Student: Which surface of the target, a BON domain-containing protein from unclassified Armatimonadota, does this 90-residue minibinder cover?

Target: MSIRNQVLAAVIRDRLLEDGRIAALAIDVSCADGFVRLVGNVDTAEQRDLAVELITGMVGVRNVEEELLVREAAMAARAESSRGGLAAA

Starting binder: EEIPISIKEFKLIIKFIAKNGSNSIKMFQYDNGLKIIINDDGKDYYFYYDKDKQKLKVGGKASEDSRILLQLLPKLFRYLLRRERRRKQR

Modelled complex:
Amino acid sequence: MSIRNQVLAAVIRDRLLEDGRIAALAIDVSCADGFVRLVGNVDTAEQRDLAVELITGMVGVRNVEEELLVREAAMAARAESSRGGLAAA
Amino acid sequence: EEIPISIKEFKLIIKFIAKNGSNSIKMFQYDNGLKIIINDDGKDYYFYYDKDKQKLKVGGKASEDSRILLQLLPKLFRYLLRRERRRKQR
């Protein structure tokens, strides 16, 4: 990984750690030629959107691809599936 | 362009760059500072560090990539300090 990509990734990680609304979340950051990929779990859709918004305007960022799972929505879907799955099984 | 970087900050940044798979880093001493050449994926980046003024600048032809990298270095230093503090506060 080039030094430019490594430096940008580190700076992005610091930006995310700086914001208390998302600092506790485990978000993995990778960069290739200004393309940023975020992978991990967040609690709410607002946190997902915030993480993307904070990074999109940063120097050196060309594009942000988020692969963040919203736990709040996943928990609701799991509860619905569990109830329905038991009935079908 | 020029950014303020203390000698301690400079050493920490160079250590990070050297550890993270940079192809090569060459340093040359002259009167009041260092010339640094970083080869990254076949591209040479030139930096000049003035020890008296404690400022780092991009040398040679200034490109968008070089300016971006220079602007990121102070933020990189803050990240490295933040990471070190977390490791000590276990």
């Amino acid at each position: 990984m080039s030094i430019r990509n490594q430096v940008l990734a580190a700076v992005i990680r610091d930006r995310l750690l700086e914001d208390g609304r998302i600092a506790a979340l485990a978000i993995d950051v990778s960069c290739a030629d200004g393309f940023v990929r975020l992978v991990g779990n967040v609690d709410t859709a607002e946190q997902r959107d915030l993480a993307v918004e904070l990074i999109t305007g940063m120097v050196g960022v060309r594009n942000v691809e988020e692969e963040l799972l919203v736990r709040e929505a996943a928990m609701a879907a799991r509860a619905e599936s569990s109830r329905g799955g038991l009935a079908a099984a | 362009e020029e950014i303020p970087i203390s000698i301690k900050e400079f050493k920490l940044i160079i250590k990070f760059i050297a550890k993270n798979g940079s192809n090569s880093i060459k340093m040359f001493q002259y009167d009041n500072g260092l010339k640094i050449i970083i080869n990254d994926d076949g591209k040479d980046y030139y930096f000049y560090y003035d020890k008296d003024k404690q400022k780092l600048k991009v040398g040679g032809k200034a490109s968008e990539d070089s300016r971006i990298l220079l602007q990121l270095l102070p933020k990189l230093f803050r990240y490295l300090l933040r990471r070190e503090r977390r490791r000590k506060q276990r």

Tutor: Mainly one helical face, running from the target's Ile3 and Arg4 past Val7 and Val11 to Asp14 and Leu17, plus a loop at Val59 and Gly60. All structures and outcomes here are computed predictions, not measurements.

Student: Take binder mutations Ile17Val and Tyr79Glu. Ile17, in the first helix, touches target Ile3; Tyr79, in the second, lies against target Ala10, Arg13 and Asp14. Is this variant a weaker or stronger partner?

Tutor: Predicted weaker, with no reliable placement on the target. Valine shortens a hydrophobic contact and glutamate may repel target Asp14, but either could be responsible.

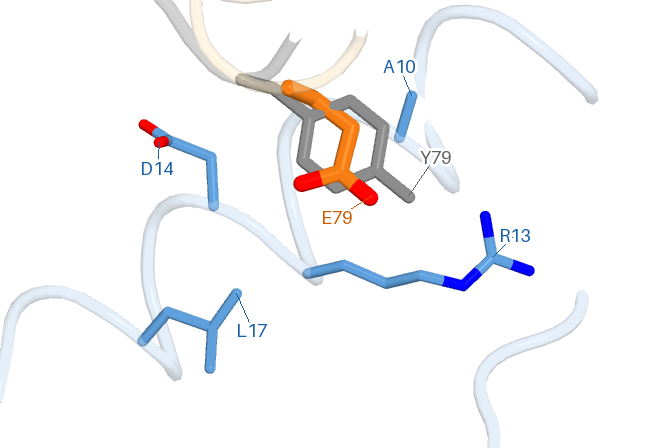
Tyr79Glu near target Ala10, Arg13, Asp14 and Leu17, with the old side chain gray, the new orange and the target blue. Each close-up shows one of several predicted models, with close polar atoms joined by dashes; a bond that most other predictions lack is treated as absent in the text.

Student: Explain how Gly42Asp with Leu69Met changes binding. Loop residue Gly42 has no lasting contact; Leu69, in the second helix, touches target Val7.

Tutor: The pair boosts predicted binding and becomes the current lead. Binder Asp42 and Asp40 form salt bridges with target Arg4, replacing the one from binder Asp65, while Met69 touches target Arg4 and Val7. Surrounding that arginine probably helps.

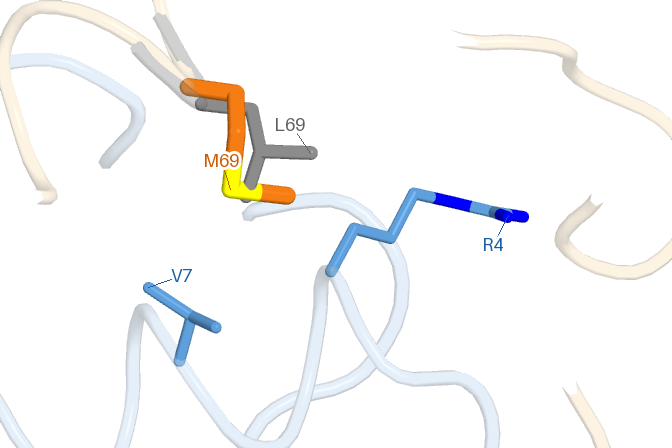
Leu69Met beside target Arg4 and Val7.

Student: Phe16, in the first helix, grazes target Ile3, Gln6, Val7 and Ala10; Lys75, in the second, touches target Val11. My colleague thinks Phe16Trp with Lys75Gly binds more poorly. True?

Tutor: No, it is predicted to bind more strongly, so both carry forward. Trp16 settles against target Ile3, Gln6 and Val7, while Gly75 hardly reaches the target. The larger ring may fill space better, though neither mutation is isolated.

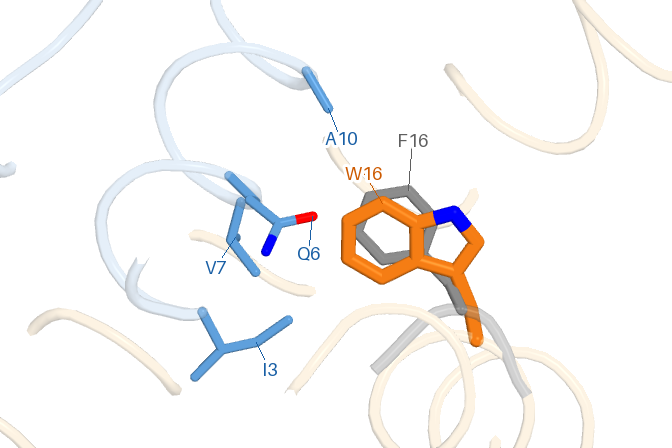
Phe16Trp with target Ile3, Gln6, Val7 and Ala10.

Student: Loop residue Asp41 brushes target Ser2, and Leu76, in the second helix, rests on target Val7. Is Asp41Met with Leu76Asn weaker or stronger?

Tutor: Much weaker, by prediction, with no dependable binding arrangement. Polar asparagine plausibly suits the target's valine poorly, though Met41 may contribute.

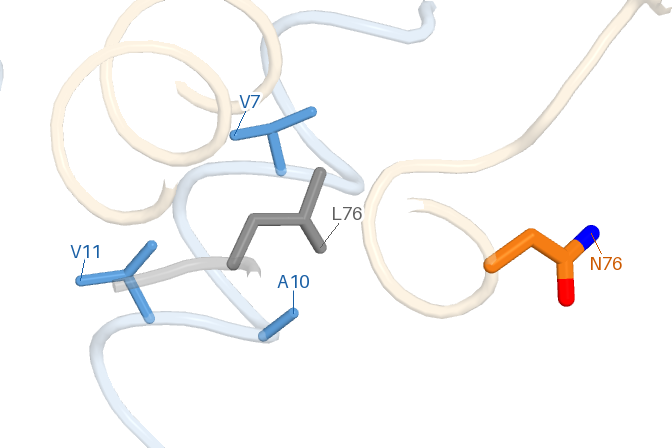
Leu76Asn near target Val7, Ala10 and Val11, with the variant overlaid on the earlier design's pose.

Student: What do Tyr45Trp and Gln71Glu do? Tyr45, on the third strand, skims target Arg4; Gln71, in the second helix, touches target Val59.

Tutor: They leave predicted binding about as is, and the current lead stays. Trp45 meets target Ile3 while binder Trp16 loses it, and Glu71 still touches target Val59. Gains and losses may cancel.

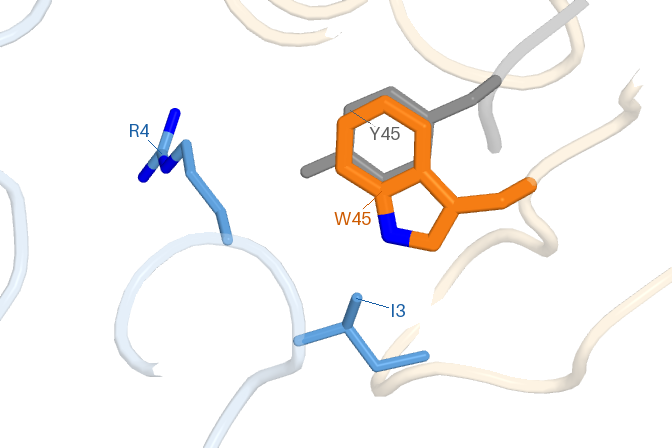
Tyr45Trp with target Ile3 and Arg4.

Student: Asn20, in the first helix, makes a backbone hydrogen bond with target Gln6. Is my colleague right that Asn20Tyr binds more poorly?

Tutor: Yes, according to the prediction. The hydrogen bond disappears and Tyr20 only grazes target Ile3, apparently a poor exchange.

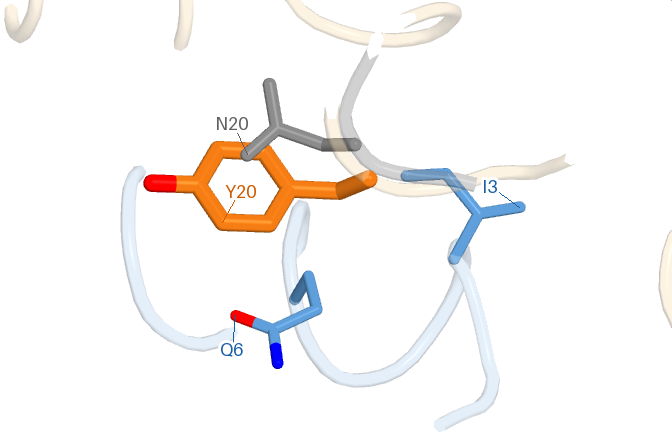
Asn20Tyr with target Ile3 and Gln6.

Student: Is Leu76Met alone, replacing that leucine against target Val7, weaker or stronger?

Tutor: Weaker, it appears from the model. Met76 still touches target Val7, so the contacts don't explain the loss. Perhaps branched leucine fits more snugly than flexible methionine.

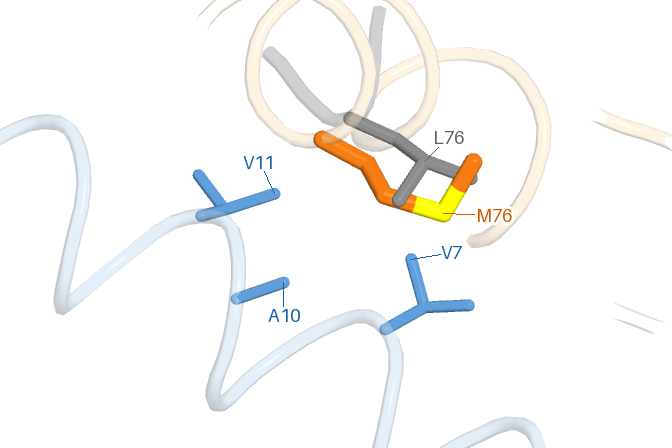
Leu76Met near target Val7, Ala10 and Val11.

Student: Explain Asp40Glu with Leu76His. Asp40, on the second strand, touches target Ser2 and Ile3 and hydrogen-bonds to Ile3's backbone; Leu76 meets target Val7.

Tutor: They erode predicted binding severely, leaving no trustworthy pose. Glutamate may overreach the backbone site, and histidine brings polarity to a hydrophobic contact. Their effects can't be separated.

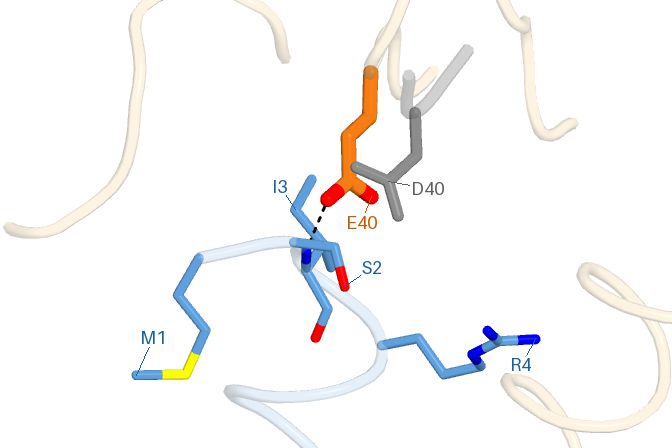
Asp40Glu with target Met1, Ser2, Ile3 and Arg4.

Student: My colleague expects poorer binding from Asp40Gln with Leu76Met, at those same contacts. Your opinion?

Tutor: Your colleague matches the prediction: far poorer, with no credible placement. Leu76Met alone costs less, suggesting that longer, uncharged Gln40 adds to the damage.

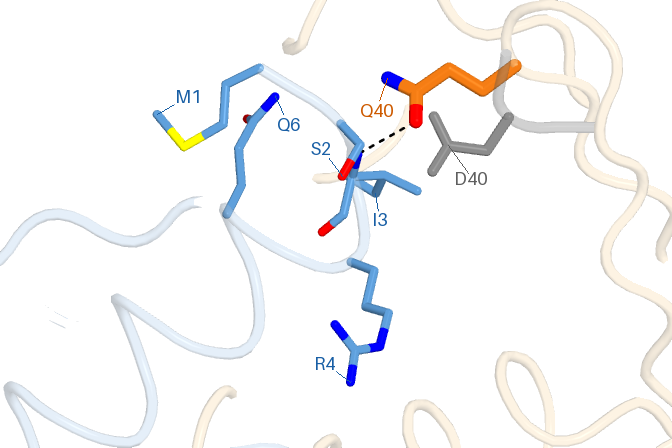
Asp40Gln with target Met1, Ser2, Ile3, Arg4 and Gln6.

Student: Trp16 lies against target Ile3, Gln6 and Val7, and Met69 against target Arg4 and Val7. Is Trp16Met with Met69Tyr weaker or stronger?

Tutor: Far weaker in the model, which cannot settle on a pose. Losing the broad ring at 16 or crowding position 69 could each spoil the fit around target Val7.

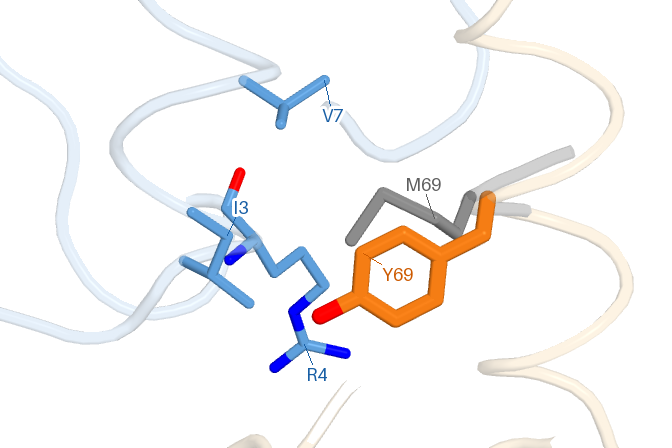
Met69Tyr with target Ile3, Arg4 and Val7.

Student: How does Arg78Ser change binding? Arg78, in the second helix, forms a salt bridge with target Asp14.

Tutor: It boosts predicted binding and joins the current lead. Ser78 hydrogen-bonds to target Asp14, binder Arg82 reaches target Glu18, and binder Asp65 regains its bridge to target Arg4. A small side chain may let the helix seat better.

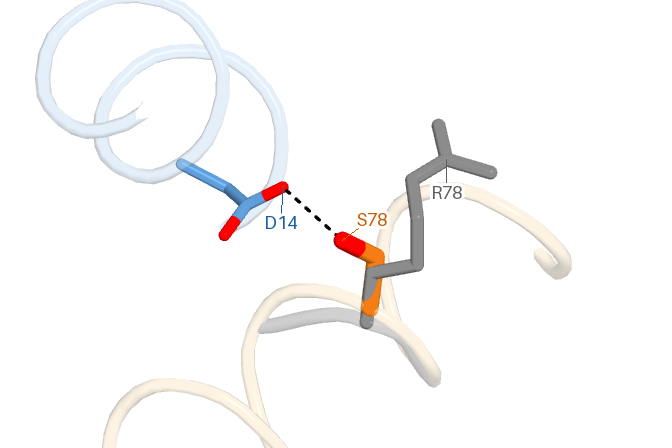
Arg78Ser beside target Asp14.

Student: Ile38, on the second strand, has no persistent target contact; Leu76 touches target Val7. Does Ile38Val with Leu76Met bind more poorly, as my colleague suspects?

Tutor: Yes, far more poorly, by prediction. Val38 stays off the target and Met76 keeps target Val7, so contacts explain little. Met76 is suspect from before, but trimming position 38 might compound it.

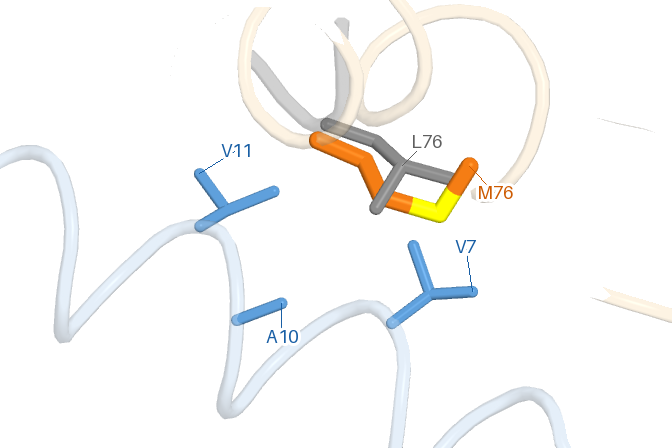
Leu76Met alongside target Val7, Ala10 and Val11.

Student: Asp40 holds target Ser2 and Ile3, while Gly75 just brushes target Val11 and Asp14. Is Asp40Val with Gly75Met weaker or stronger?

Tutor: Predicted much weaker, without a convincing pose. Valine's side chain cannot hydrogen-bond to the target's backbone, a likely cause, although Met75 may also matter.

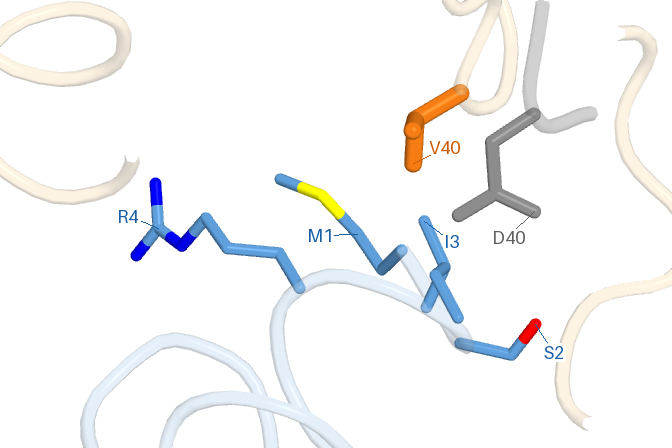
Asp40Val with target Met1, Ser2, Ile3 and Arg4.

Student: Explain Ile38Val with Ile68Leu. Ile38 sits off the target; Ile68, in the second helix, touches target Val59.

Tutor: Predicted binding is comparable, and neither is kept. Leu68 touches target Val59 and Gly60, while binder Leu72 loses Val59. Both conservative swaps seem tolerable together.

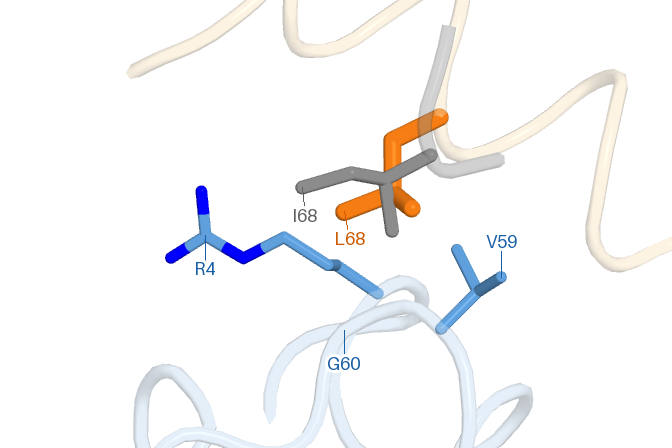
Ile68Leu with target Arg4, Val59 and Gly60.

Student: Tyr45 skims target Ile3 and Arg4; Arg83, in the second helix, has no stable contact. My colleague thinks Tyr45Phe with Arg83Met binds more poorly. Do you?

Tutor: No, modelled binding is stronger, making this the current lead. Phe45 and binder Lys43 lie against target Arg4, binder Asp40 bonds to Arg4's side chain and backbone, and Met83 grazes target Leu17. Dropping the hydroxyl may tighten the fit around Arg4, but the credit belongs to the pair.

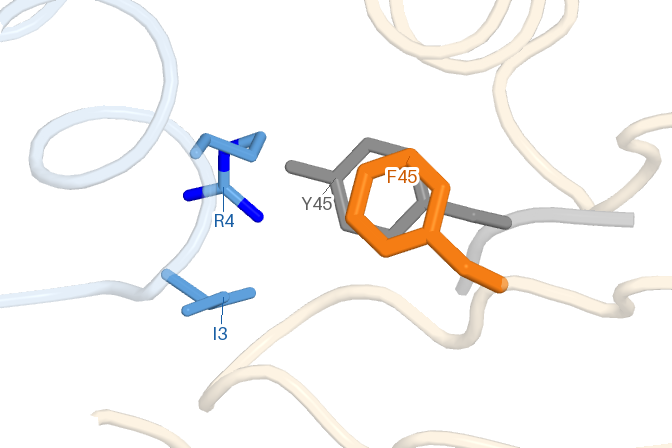
Tyr45Phe with target Ile3 and Arg4.

Student: Asp40 now grips target Ser2, Ile3 and Arg4, and Leu76 still meets target Val7. Is Asp40Thr with Leu76Gly weaker or stronger?

Tutor: Far weaker, the model suggests, with no reliable placement. Threonine cannot make the salt bridge and glycine removes the hydrophobic side chain; both probably hurt.

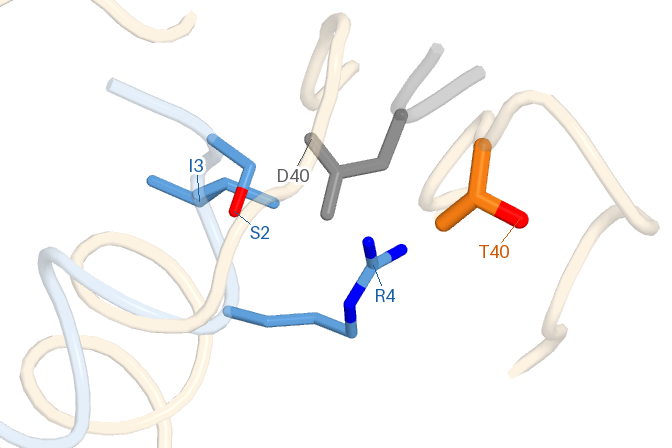
Asp40Thr near target Ser2, Ile3 and Arg4, with the variant overlaid on the earlier design's pose.

Student: What about Asp65Tyr with Met69Ala? In the second helix, Asp65 skims target Arg4, and Met69 covers target Arg4 and Val7.

Tutor: They sharply erode predicted binding. Neither new residue keeps a lasting contact, and distant binder Tyr79 loses target Arg13. Alanine may be too short, or tyrosine too bulky, to keep the helix seated.

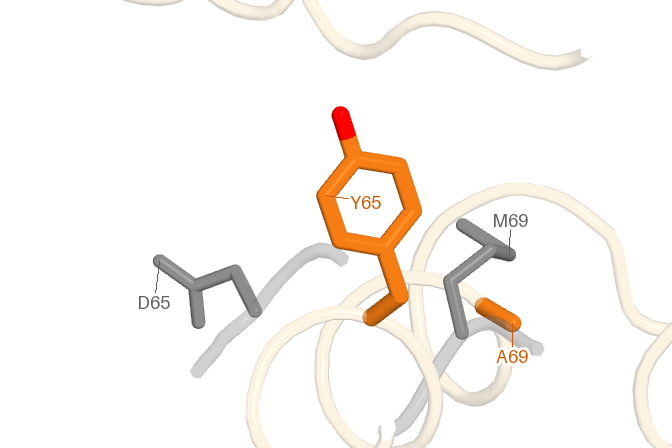
Met69Ala and Asp65Tyr, with the old binder overlaid on the new pose and no target residue near enough to draw.

Student: Ile68 rests against target Gly60. Is my colleague right that Ile68Phe binds more poorly?

Tutor: Yes, the predicted loss is large. Phe68 reaches target Leu8, Val59 and Gly60, but binder Leu72 loses Val59 and binder Asp40 loses its hydrogen bond to target Arg4's backbone. The ring may wedge the partners out of alignment.

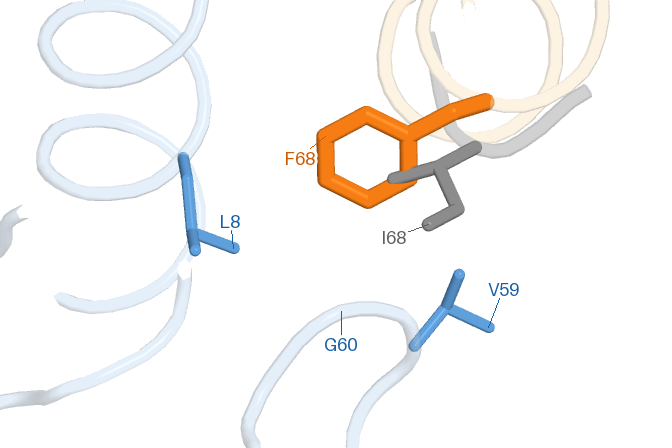
Ile68Phe with target Leu8, Val59 and Gly60.

Student: Is Asp40Lys weaker or stronger? The aspartate hydrogen-bonds to the backbone of target Ile3 and Arg4 and pairs with Arg4's charge.

Tutor: Much weaker, as modelled. Lys40 still touches target Ser2 and Ile3 but loses those bonds, and binder Lys43, Phe45 and Met69 all lose target Arg4. Charge reversal probably repels the arginine.

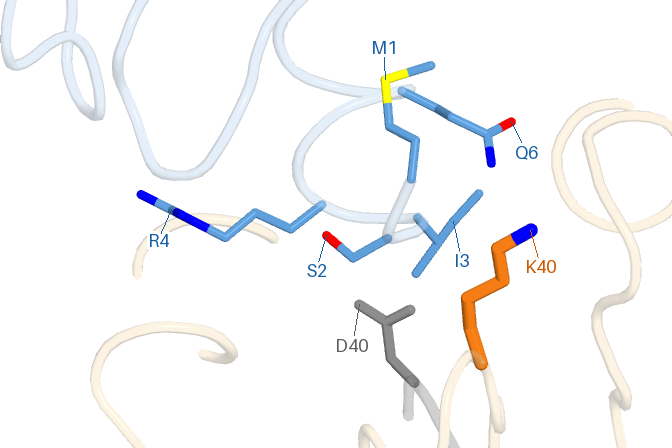
Asp40Lys with target Met1, Ser2, Ile3, Arg4 and Gln6.

Student: Which design comes out best?

Tutor: The one carrying Phe16Trp, Gly42Asp, Tyr45Phe, Leu69Met, Lys75Gly, Arg78Ser and Arg83Met. It is predicted to bind far better than the start, with a confidently modelled interface.

Final binder: EEIPISIKEFKLIIKWIAKNGSNSIKMFQYDNGLKIIINDDDKDFYFYYDKDKQKLKVGGKASEDSRIMLQLLPGLFSYLLRMERRRKQR

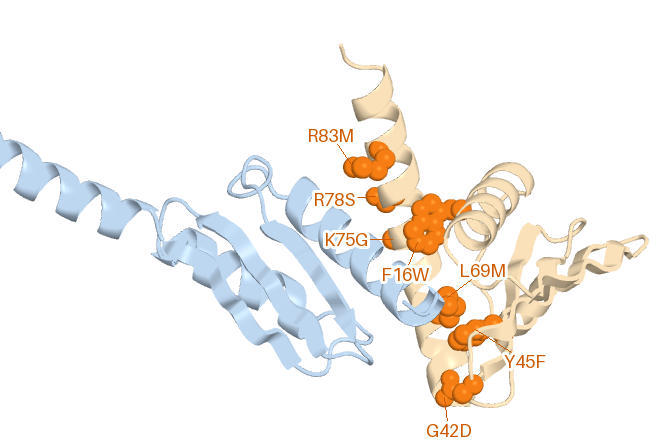
The whole final complex, with the target pale blue, the binder pale orange and side chains that differ from the start as orange spheres.

Student: So what does this target want from a binder?

Tutor: The predictions favor a short, acidic Asp40 to meet the backbone of target Ile3 and Arg4 and balance Arg4's charge, with binder Phe45 and Met69 alongside. They favor hydrophobic cover for target Val7 from binder Trp16, Met69, Leu72 and Leu76, and a medium aliphatic residue at binder position 68 by the target's loop. Binder Asn20 supplies a backbone hydrogen bond with target Gln6. Around target Asp14, the favored binder residues are small, polar Ser78, aromatic Tyr79 and positively charged Arg82.

They disfavor lysine at 40, tyrosine at 20, phenylalanine at 68 and methionine at 76. Every other replacement of Asp40 or Leu76 also fares badly, though always with a second mutation. Extra contacts seem to help little when they disturb the fit around target Arg4 and Val7.